Side-chain requirements for a minibinder against a Burkholderiaceae host-attachment protein

The starting design is an 86-residue minibinder with four helices, and it has no reliably predicted position on its target, a Burkholderiaceae protein required for attachment to host cells (possibly a single domain of it). All structures and binding outcomes described here are computed predictions, not measurements.

Target sequence: MVEVTWLVVADGGRARVFRMPGLTLDLQEVEVLVNDEYTGTVLTEKDREKFAKRVATYLDEGRLHQLYNRLRLAMESKFLGMVRSNLSEEARRMIFEQISEDLLPLSTQEIQARLRK

Starting binder sequence: MSEELRAILRAYARGLKSARNDREAEDIYFALDGALKQYRDETGDEEDVDDILDALDDLVQELSDQGFSSLEIVKYVADLLERMAA

Structure prediction before any mutation:
Amino acid sequence: MVEVTWLVVADGGRARVFRMPGLTLDLQEVEVLVNDEYTGTVLTEKDREKFAKRVATYLDEGRLHQLYNRLRLAMESKFLGMVRSNLSEEARRMIFEQISEDLLPLSTQEIQARLRK
Amino acid sequence: MSEELRAILRAYARGLKSARNDREAEDIYFALDGALKQYRDETGDEEDVDDILDALDDLVQELSDQGFSSLEIVKYVADLLERMAA
Repeated sequence: MVEVTWLVVADGGRARVFRMPGLTLDLQEVEVLVNDEYTGTVLTEKDREKFAKRVATYLDEGRLHQLYNRLRLAMESKFLGMVRSNLSEEARRMIFEQISEDLLPLSTQEIQARLRK
Repeated sequence: MSEELRAILRAYARGLKSARNDREAEDIYFALDGALKQYRDETGDEEDVDDILDALDDLVQELSDQGFSSLEIVKYVADLLERMAA
């Protein structure tokens, strides 16, 4: 079993998934999920809910395949609630930190700095 | 450094020394990280906490680069915490 933290930075339009091995704050991007409706138009609430379910499904699959055993979520509170409500109980138990802030505008290095602060 | 902050460092140093495997070591280390950030947010003591977090990051990165396991690393972290709390 691999002792790995995943960090998910997301909003209703896309999600960046990072692995953080061991104790370090090094971010290794492993996936980017993009909302299918994220082209040229304003996303509806239904579009955001569908994407939240897709993100949750991705995280449930990662847990089932033992790709992480600790989960850190960073997204604004409404979207965070949508993702969290769609996670399996097992994946929800892996959450050790929730940052109710949209970090997608930040570069990877800026995200690392934010996690230290 | 306040006595409250010293007490946090000492408590987590004892916890880290008690870790028996990588999972426990990581759980306790991240609990320490959270406790330091909570202390900073509650008291406004940013300088001491940020210095501690930076020192921990540096030590963890150095030992990780040398191939140490999480369990091995947290023993060095515990020693550092005790020194800072002295």

Each variant is made from the best binder so far, called the reference, and compared with it. The first carries D22->L/E26->N in helix 2 and V74->I/Y76->S in helix 4, where no original contacts can be assigned. With these substitutions in place, the binder is predicted to underperform the reference. Its placement remains uncertain, so contacts offer no explanation.

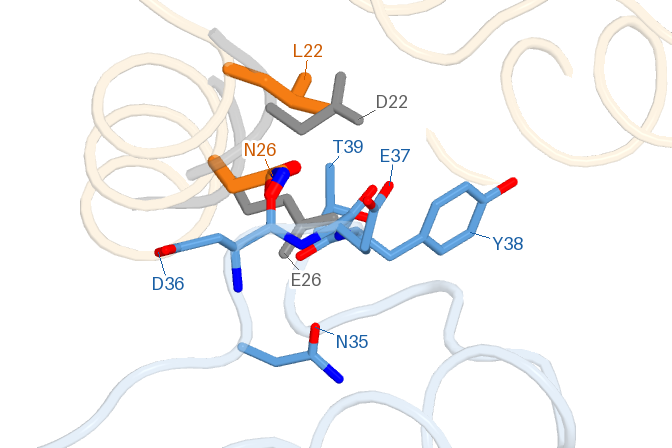
E26->N/D22->L near target N35, D36, E37, Y38 and T39, with the old binder laid onto the new pose (old side chains gray, new ones orange, target residues blue). In every panel, a dashed line is a polar contact in that particular model; the text goes by what most predictions agree on, which may be fewer bonds.

Variant D33->L/S70->Y alters helices 2 and 4, again at positions without defined partners. Predicted affinity decreases relative to the reference. No dependable pose emerges, and the two effects cannot be separated.

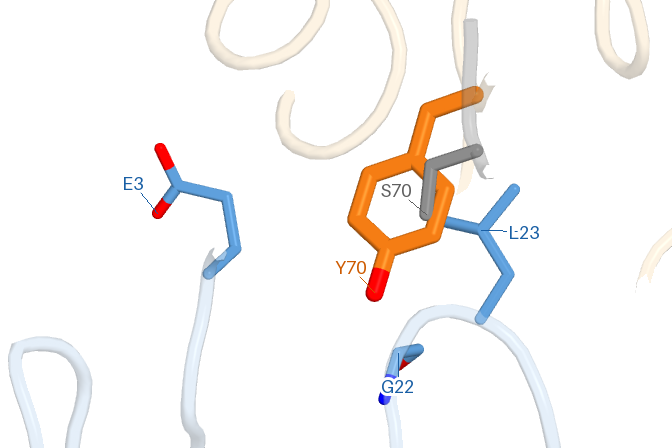
S70->Y beside target E3, G22 and L23.

If the still unplaced binder undergoes L53->Q/V60->I in helix 3, its complex is expected to form more readily. A defined pose appears, with I60 against target loop residues L23 and T24, and Q53 grazing target R116. Added nonpolar contact may help, although neither substitution is isolated. This variant becomes the reference.

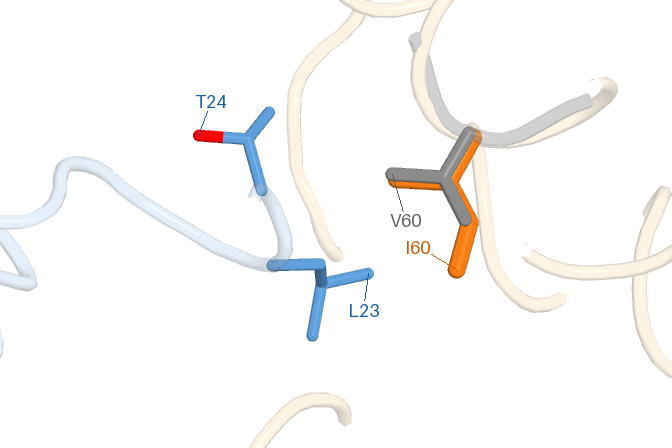
V60->I beside target L23 and T24.

Binder D33 has no persistent partner on the target. Once D33->N is introduced, the modelled interaction weakens sharply. The pose becomes uncertain, which the contacts of the aspartate do not explain.

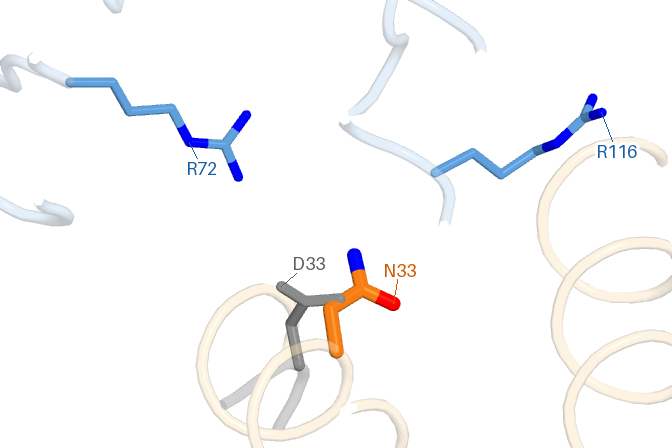
D33->N with target R72 and R116.

Binder D27 forms a salt bridge with target R70, and binder S70 rests on target L23. With D27->Q/S70->V in place, the binder is predicted to fall far short of the reference. It can no longer be placed reliably. Loss of the charge pair is a plausible cause, but the branched valine could also contribute.

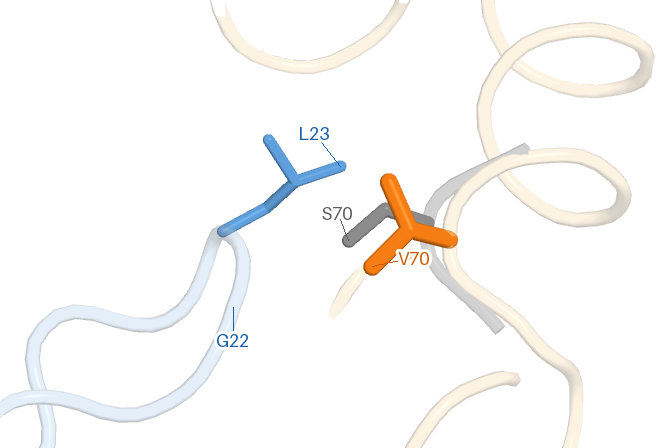
S70->V near target G22 and L23, with the variant laid onto the reference pose.

Variant E26->A shortens a glutamate that lies against target E3, G22 and L23 and pairs with target R70. Predicted affinity increases greatly. A26 touches only target E3, and binder I73 loses contact with target L23. Relief of repulsion between the two glutamates probably outweighs the lost salt bridge, and alanine also suits a helix. The substitution is carried forward.

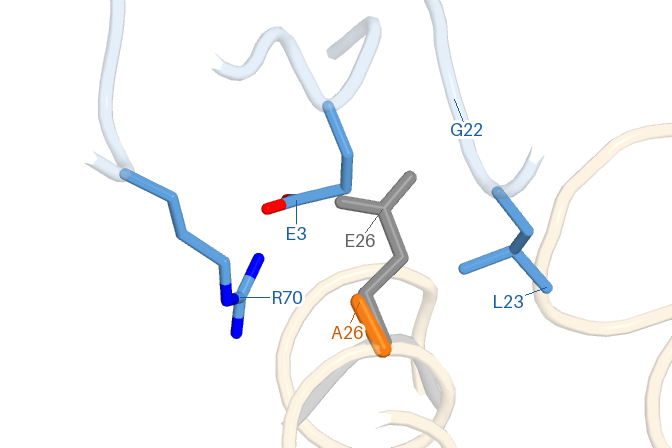
E26->A among target E3, G22, L23 and R70.

In the new reference, D33 grazes target R72, Q53 and D57 engage target R116 through a hydrogen bond and a salt bridge respectively, and I60 covers target L23 and T24. If the binder undergoes D33->L/Q53->L/D57->H/I60->V, the complex is expected to form more readily. H57 lies against target L25 and R116 and hydrogen-bonds to the R116 backbone. V60 keeps the loop contacts, while L33 and L53 touch the target little or not at all.

Elsewhere, binder D54 and D58 gain interactions with target R116, and Q61 meets target T24, while binder K37 and R40 give up contacts with the target's C-terminal residues. This rearrangement around helix 3 may account for the gain, though no single substitution can be credited. All four are retained, returning positions 53 and 60 to their starting residues.

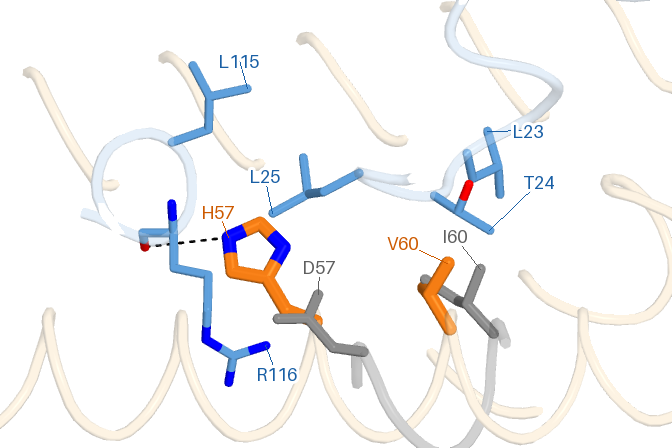
D57->H/I60->V with target L23, T24, L25, L115 and R116.

Binder D22 only brushes target E3, as binder L53 does target R116 and K117. Once D22->Y/L53->A is introduced, the predicted interaction weakens greatly. Y22 reaches target M1 and A53 still skims target R116, but binder R23 and R40 lose contacts with target E3 and K117 respectively. These indirect losses may matter, as may reduced support within the helical bundle.

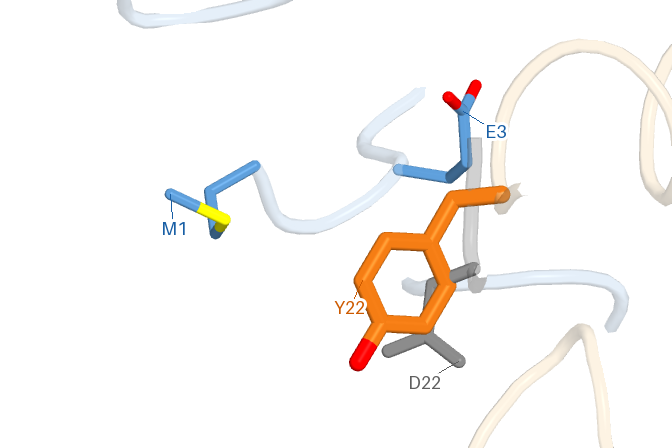
D22->Y beside target M1 and E3.

Binder F30 sits among target L23, R70 and F96, and V60 meets the same target leucine and its neighbour T24. With F30->Y/V60->Y in place, the binder is predicted to underperform the reference by a wide margin. No clear pose survives, suggesting that this patch cannot accommodate the hydroxyl at 30, the ring at 60, or both.

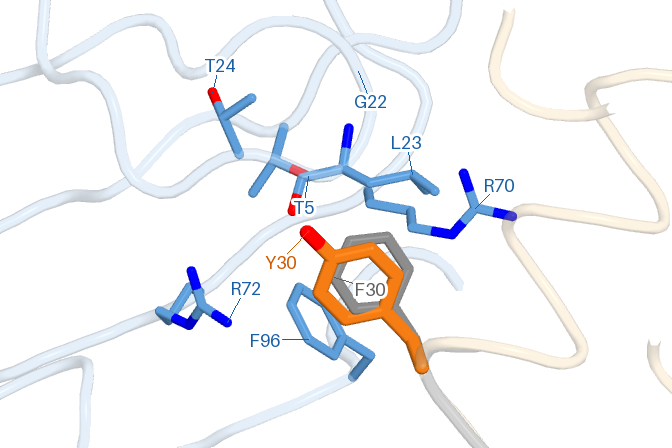
F30->Y laid onto the reference pose, with target T5, G22, L23, T24, R70, R72 and F96.

Variant D58->Y replaces an aspartate that forms a salt bridge with target R116. Computed affinity decreases. The tyrosine finds no lasting partner, and binder D54 loses its backbone hydrogen bond to that arginine, so an acid at 58 appears to help secure helix 3.

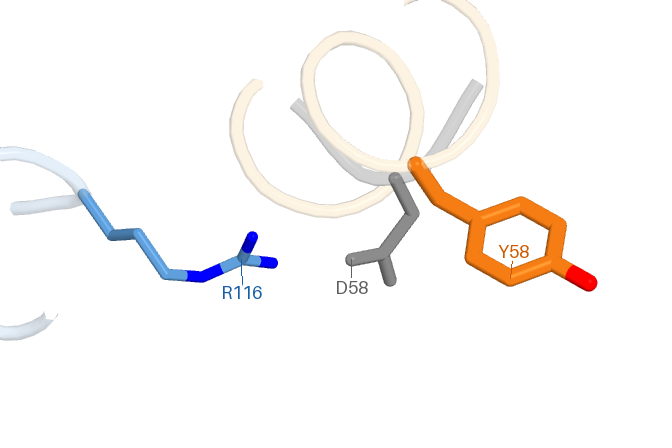
D58->Y near target R116.

Binder A26 touches target E3, K37 and D54 pair with target E97 and R116 respectively, and V60 rests on target L23 and T24. If the binder undergoes A26->I/K37->E/D54->H/V60->F, the complex is expected to form far less readily. Its geometry becomes uncertain. Charge reversal, loss of an acid and crowding at two small residues are all possible causes.

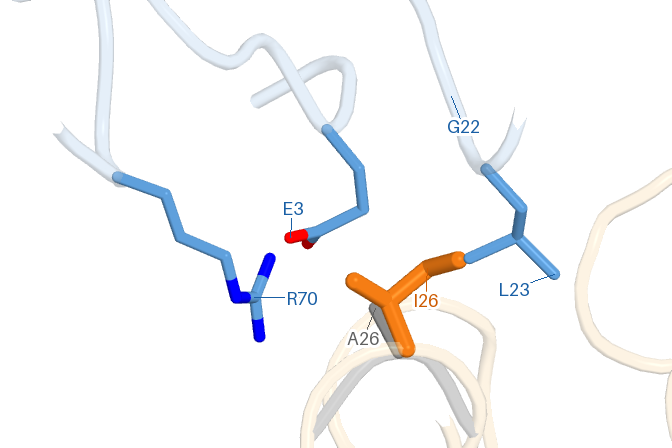
A26->I laid onto the reference pose, with target E3, G22, L23 and R70.

Binder A7, in helix 1, makes no sustained target contact. Once A7->S is introduced, the modelled interaction persists essentially unaltered. Serine likewise lies away from the interface, and the reference is kept.

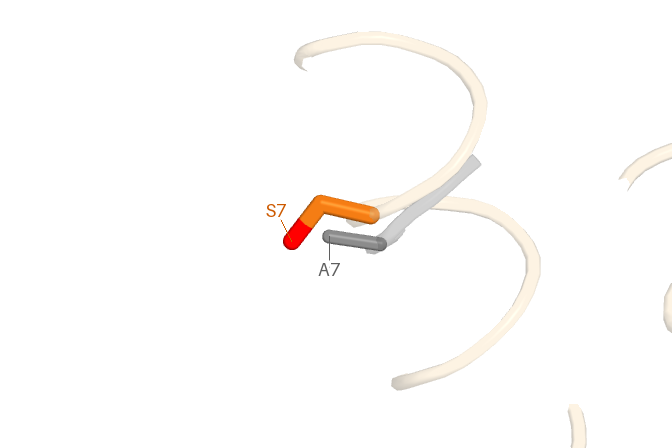
A7->S, with no target residue near enough to draw.

Substitution V60->F alone enlarges the side chain facing target L23 and T24. With it in place, the binder is predicted to perform far below the reference, and its pose is no longer defined. Since valine and isoleucine both fit here, an aromatic ring is probably too large, which could also explain the two combinations containing tyrosine or phenylalanine at 60.

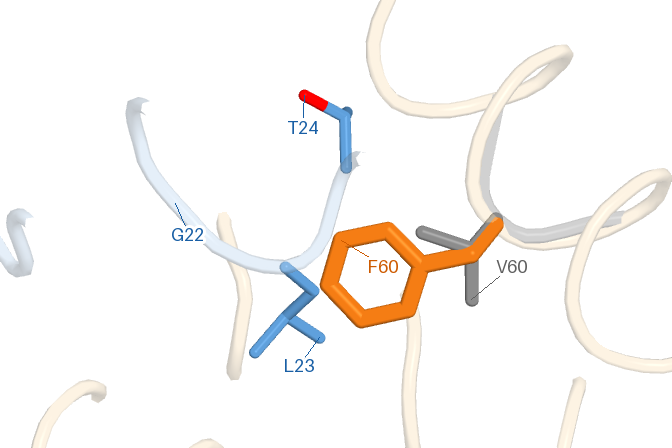
V60->F laid onto the reference pose, with target G22, L23 and T24.

Variant D27->E lengthens the acid paired with target R70. Predicted affinity roughly matches that of the reference, which is kept. The salt bridge disappears, but so do like-charge approaches between binder R23 and target R70 and between binder D65 and target D26. These changes may offset one another.

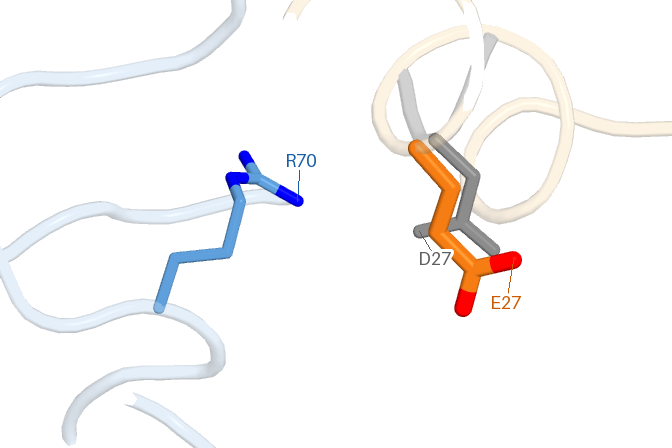
D27->E near target R70.

Binder D22 and L53 make only glancing contacts, D27 pairs with target R70, and the terminal A86 has no regular partner. If the binder undergoes D22->L/D27->E/L53->I/A86->Q, the complex is expected to form about as readily. L22 skims target V2 and E3, E27 target R70, and I53 target R116. These positions seem tolerant of such replacements, and none is adopted.

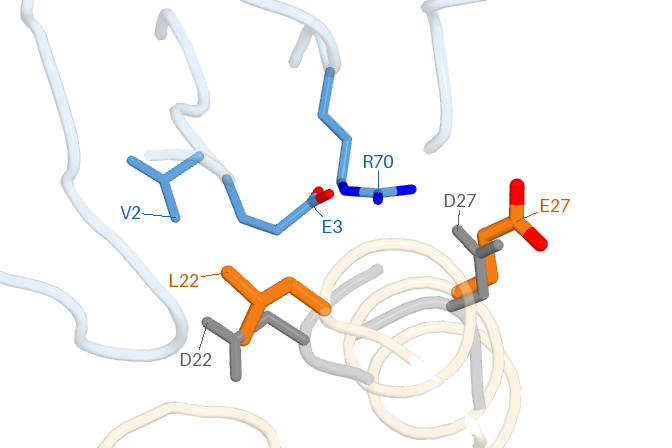
D22->L/D27->E with target V2, E3 and R70.

Binder S70 lies against target L23. Once S70->W is introduced, the computed interaction weakens severely. The binder has no convincing placement, perhaps because the fused rings of tryptophan cannot fit beside the target loop.

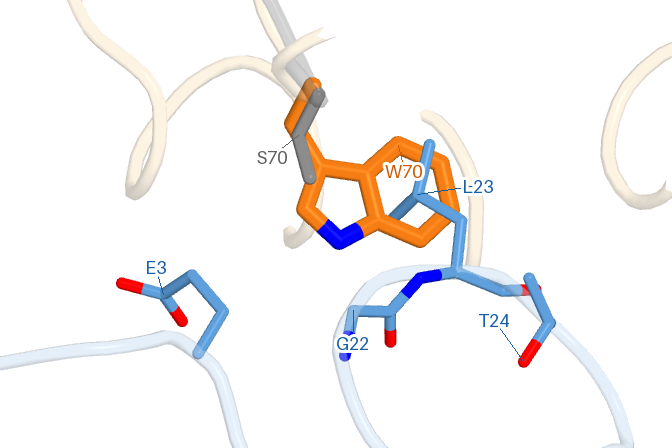
S70->W laid onto the reference pose, with target E3, G22, L23 and T24.

Binder S64 makes marginal contact with target T24. With S64->G in place, the binder approximately matches the reference in predicted binding. Glycine keeps that faint contact, suggesting that the hydroxyl contributes little, and the reference stands.

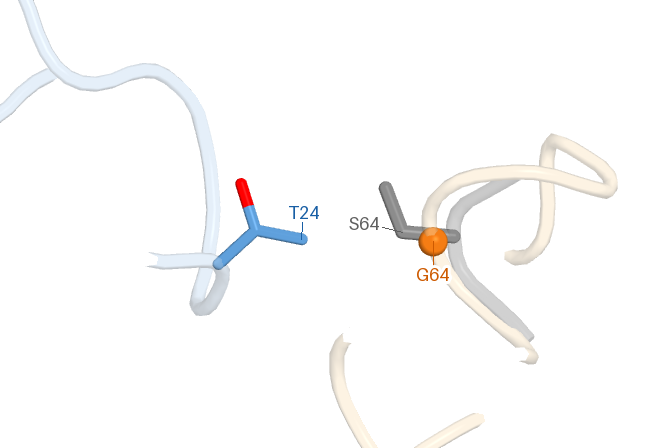
S64->G near target T24.

Variant A26->N/Q61->Y replaces the alanine beside target E3 and a glutamine that touches target T24 and hydrogen-bonds to target D26. Predicted affinity decreases markedly. N26 contacts target E3 and L23, while Y61 leans on target D26 without the hydrogen bond. Binder D54 also loses its backbone bond to target R116. Lost polar interactions or crowding at binder position 26 could be responsible.

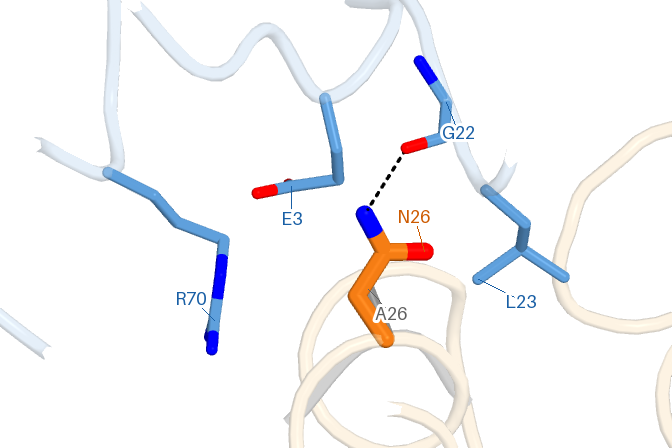
A26->N among target E3, G22, L23 and R70.

If the binder undergoes S70->Y, replacing the serine on target L23, the complex is expected to form more readily. Y70 spreads across target E3, G22 and L23, and among other shifts, binder K37 settles against target E97. A single ring plausibly covers the loop where tryptophan's shape does not fit. The same substitution accompanied a predicted decline when paired with D33->L in the starting design, so its benefit appears to depend on the surrounding interface. Here it is retained.

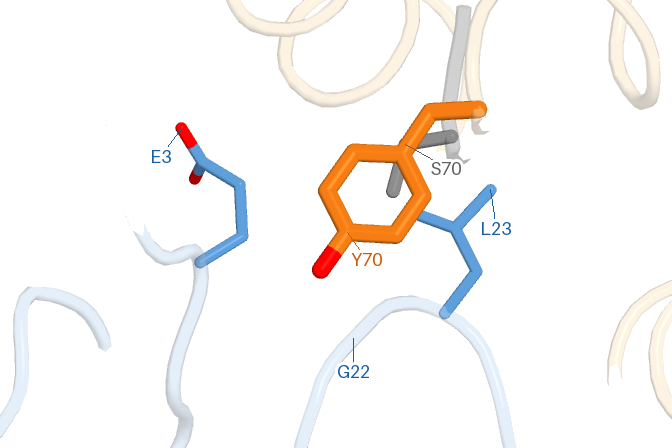
S70->Y with target E3, G22 and L23.

The best design overall therefore carries E26->A/D33->L/D57->H/S70->Y. It has a confidently modelled interface and is predicted to bind far better than the starting design.

Final binder sequence: MSEELRAILRAYARGLKSARNDREAADIYFALLGALKQYRDETGDEEDVDDILDALHDLVQELSDQGFSYLEIVKYVADLLERMAA

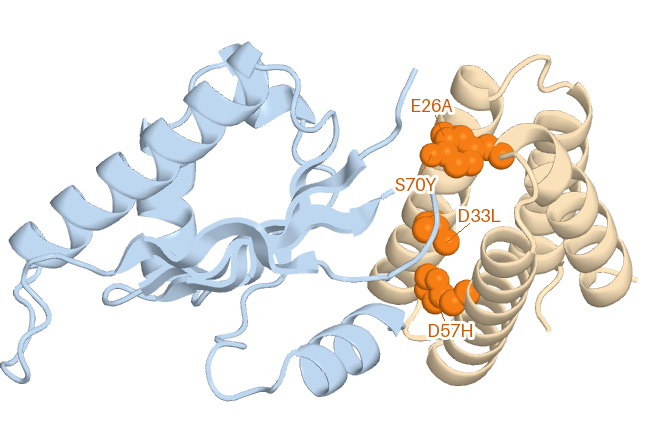
The whole final complex, with the target pale blue, the binder pale orange and side chains that differ from the start as orange spheres.

The predictions favor a binder that surrounds target L23 with Y29 and F30 from helix 2, V60 from helix 3, and Y70 and I73 from helix 4. Size matters around this loop: binder position 60 suits valine or isoleucine, position 70 suits tyrosine once the pose is established, and position 26 does best with a small, uncharged alanine beside target E3.

They also favor holding target R116 with acids at binder positions 54 and 58 and histidine at 57, although only the acid at 58 is tested alone. Complementary polar residues complete the modelled site, with binder R23, D27, K37 and Q61 meeting target E3, R70, E97 and D26 respectively, and binder R40 reaching the backbone of target K117. Binder positions 7, 27 and 64 tolerate modest changes. The predictions argue against an aromatic ring at 60, tryptophan at 70, glutamate at 26, tyrosine at 58 and, for reasons the contacts do not reveal, asparagine at 33.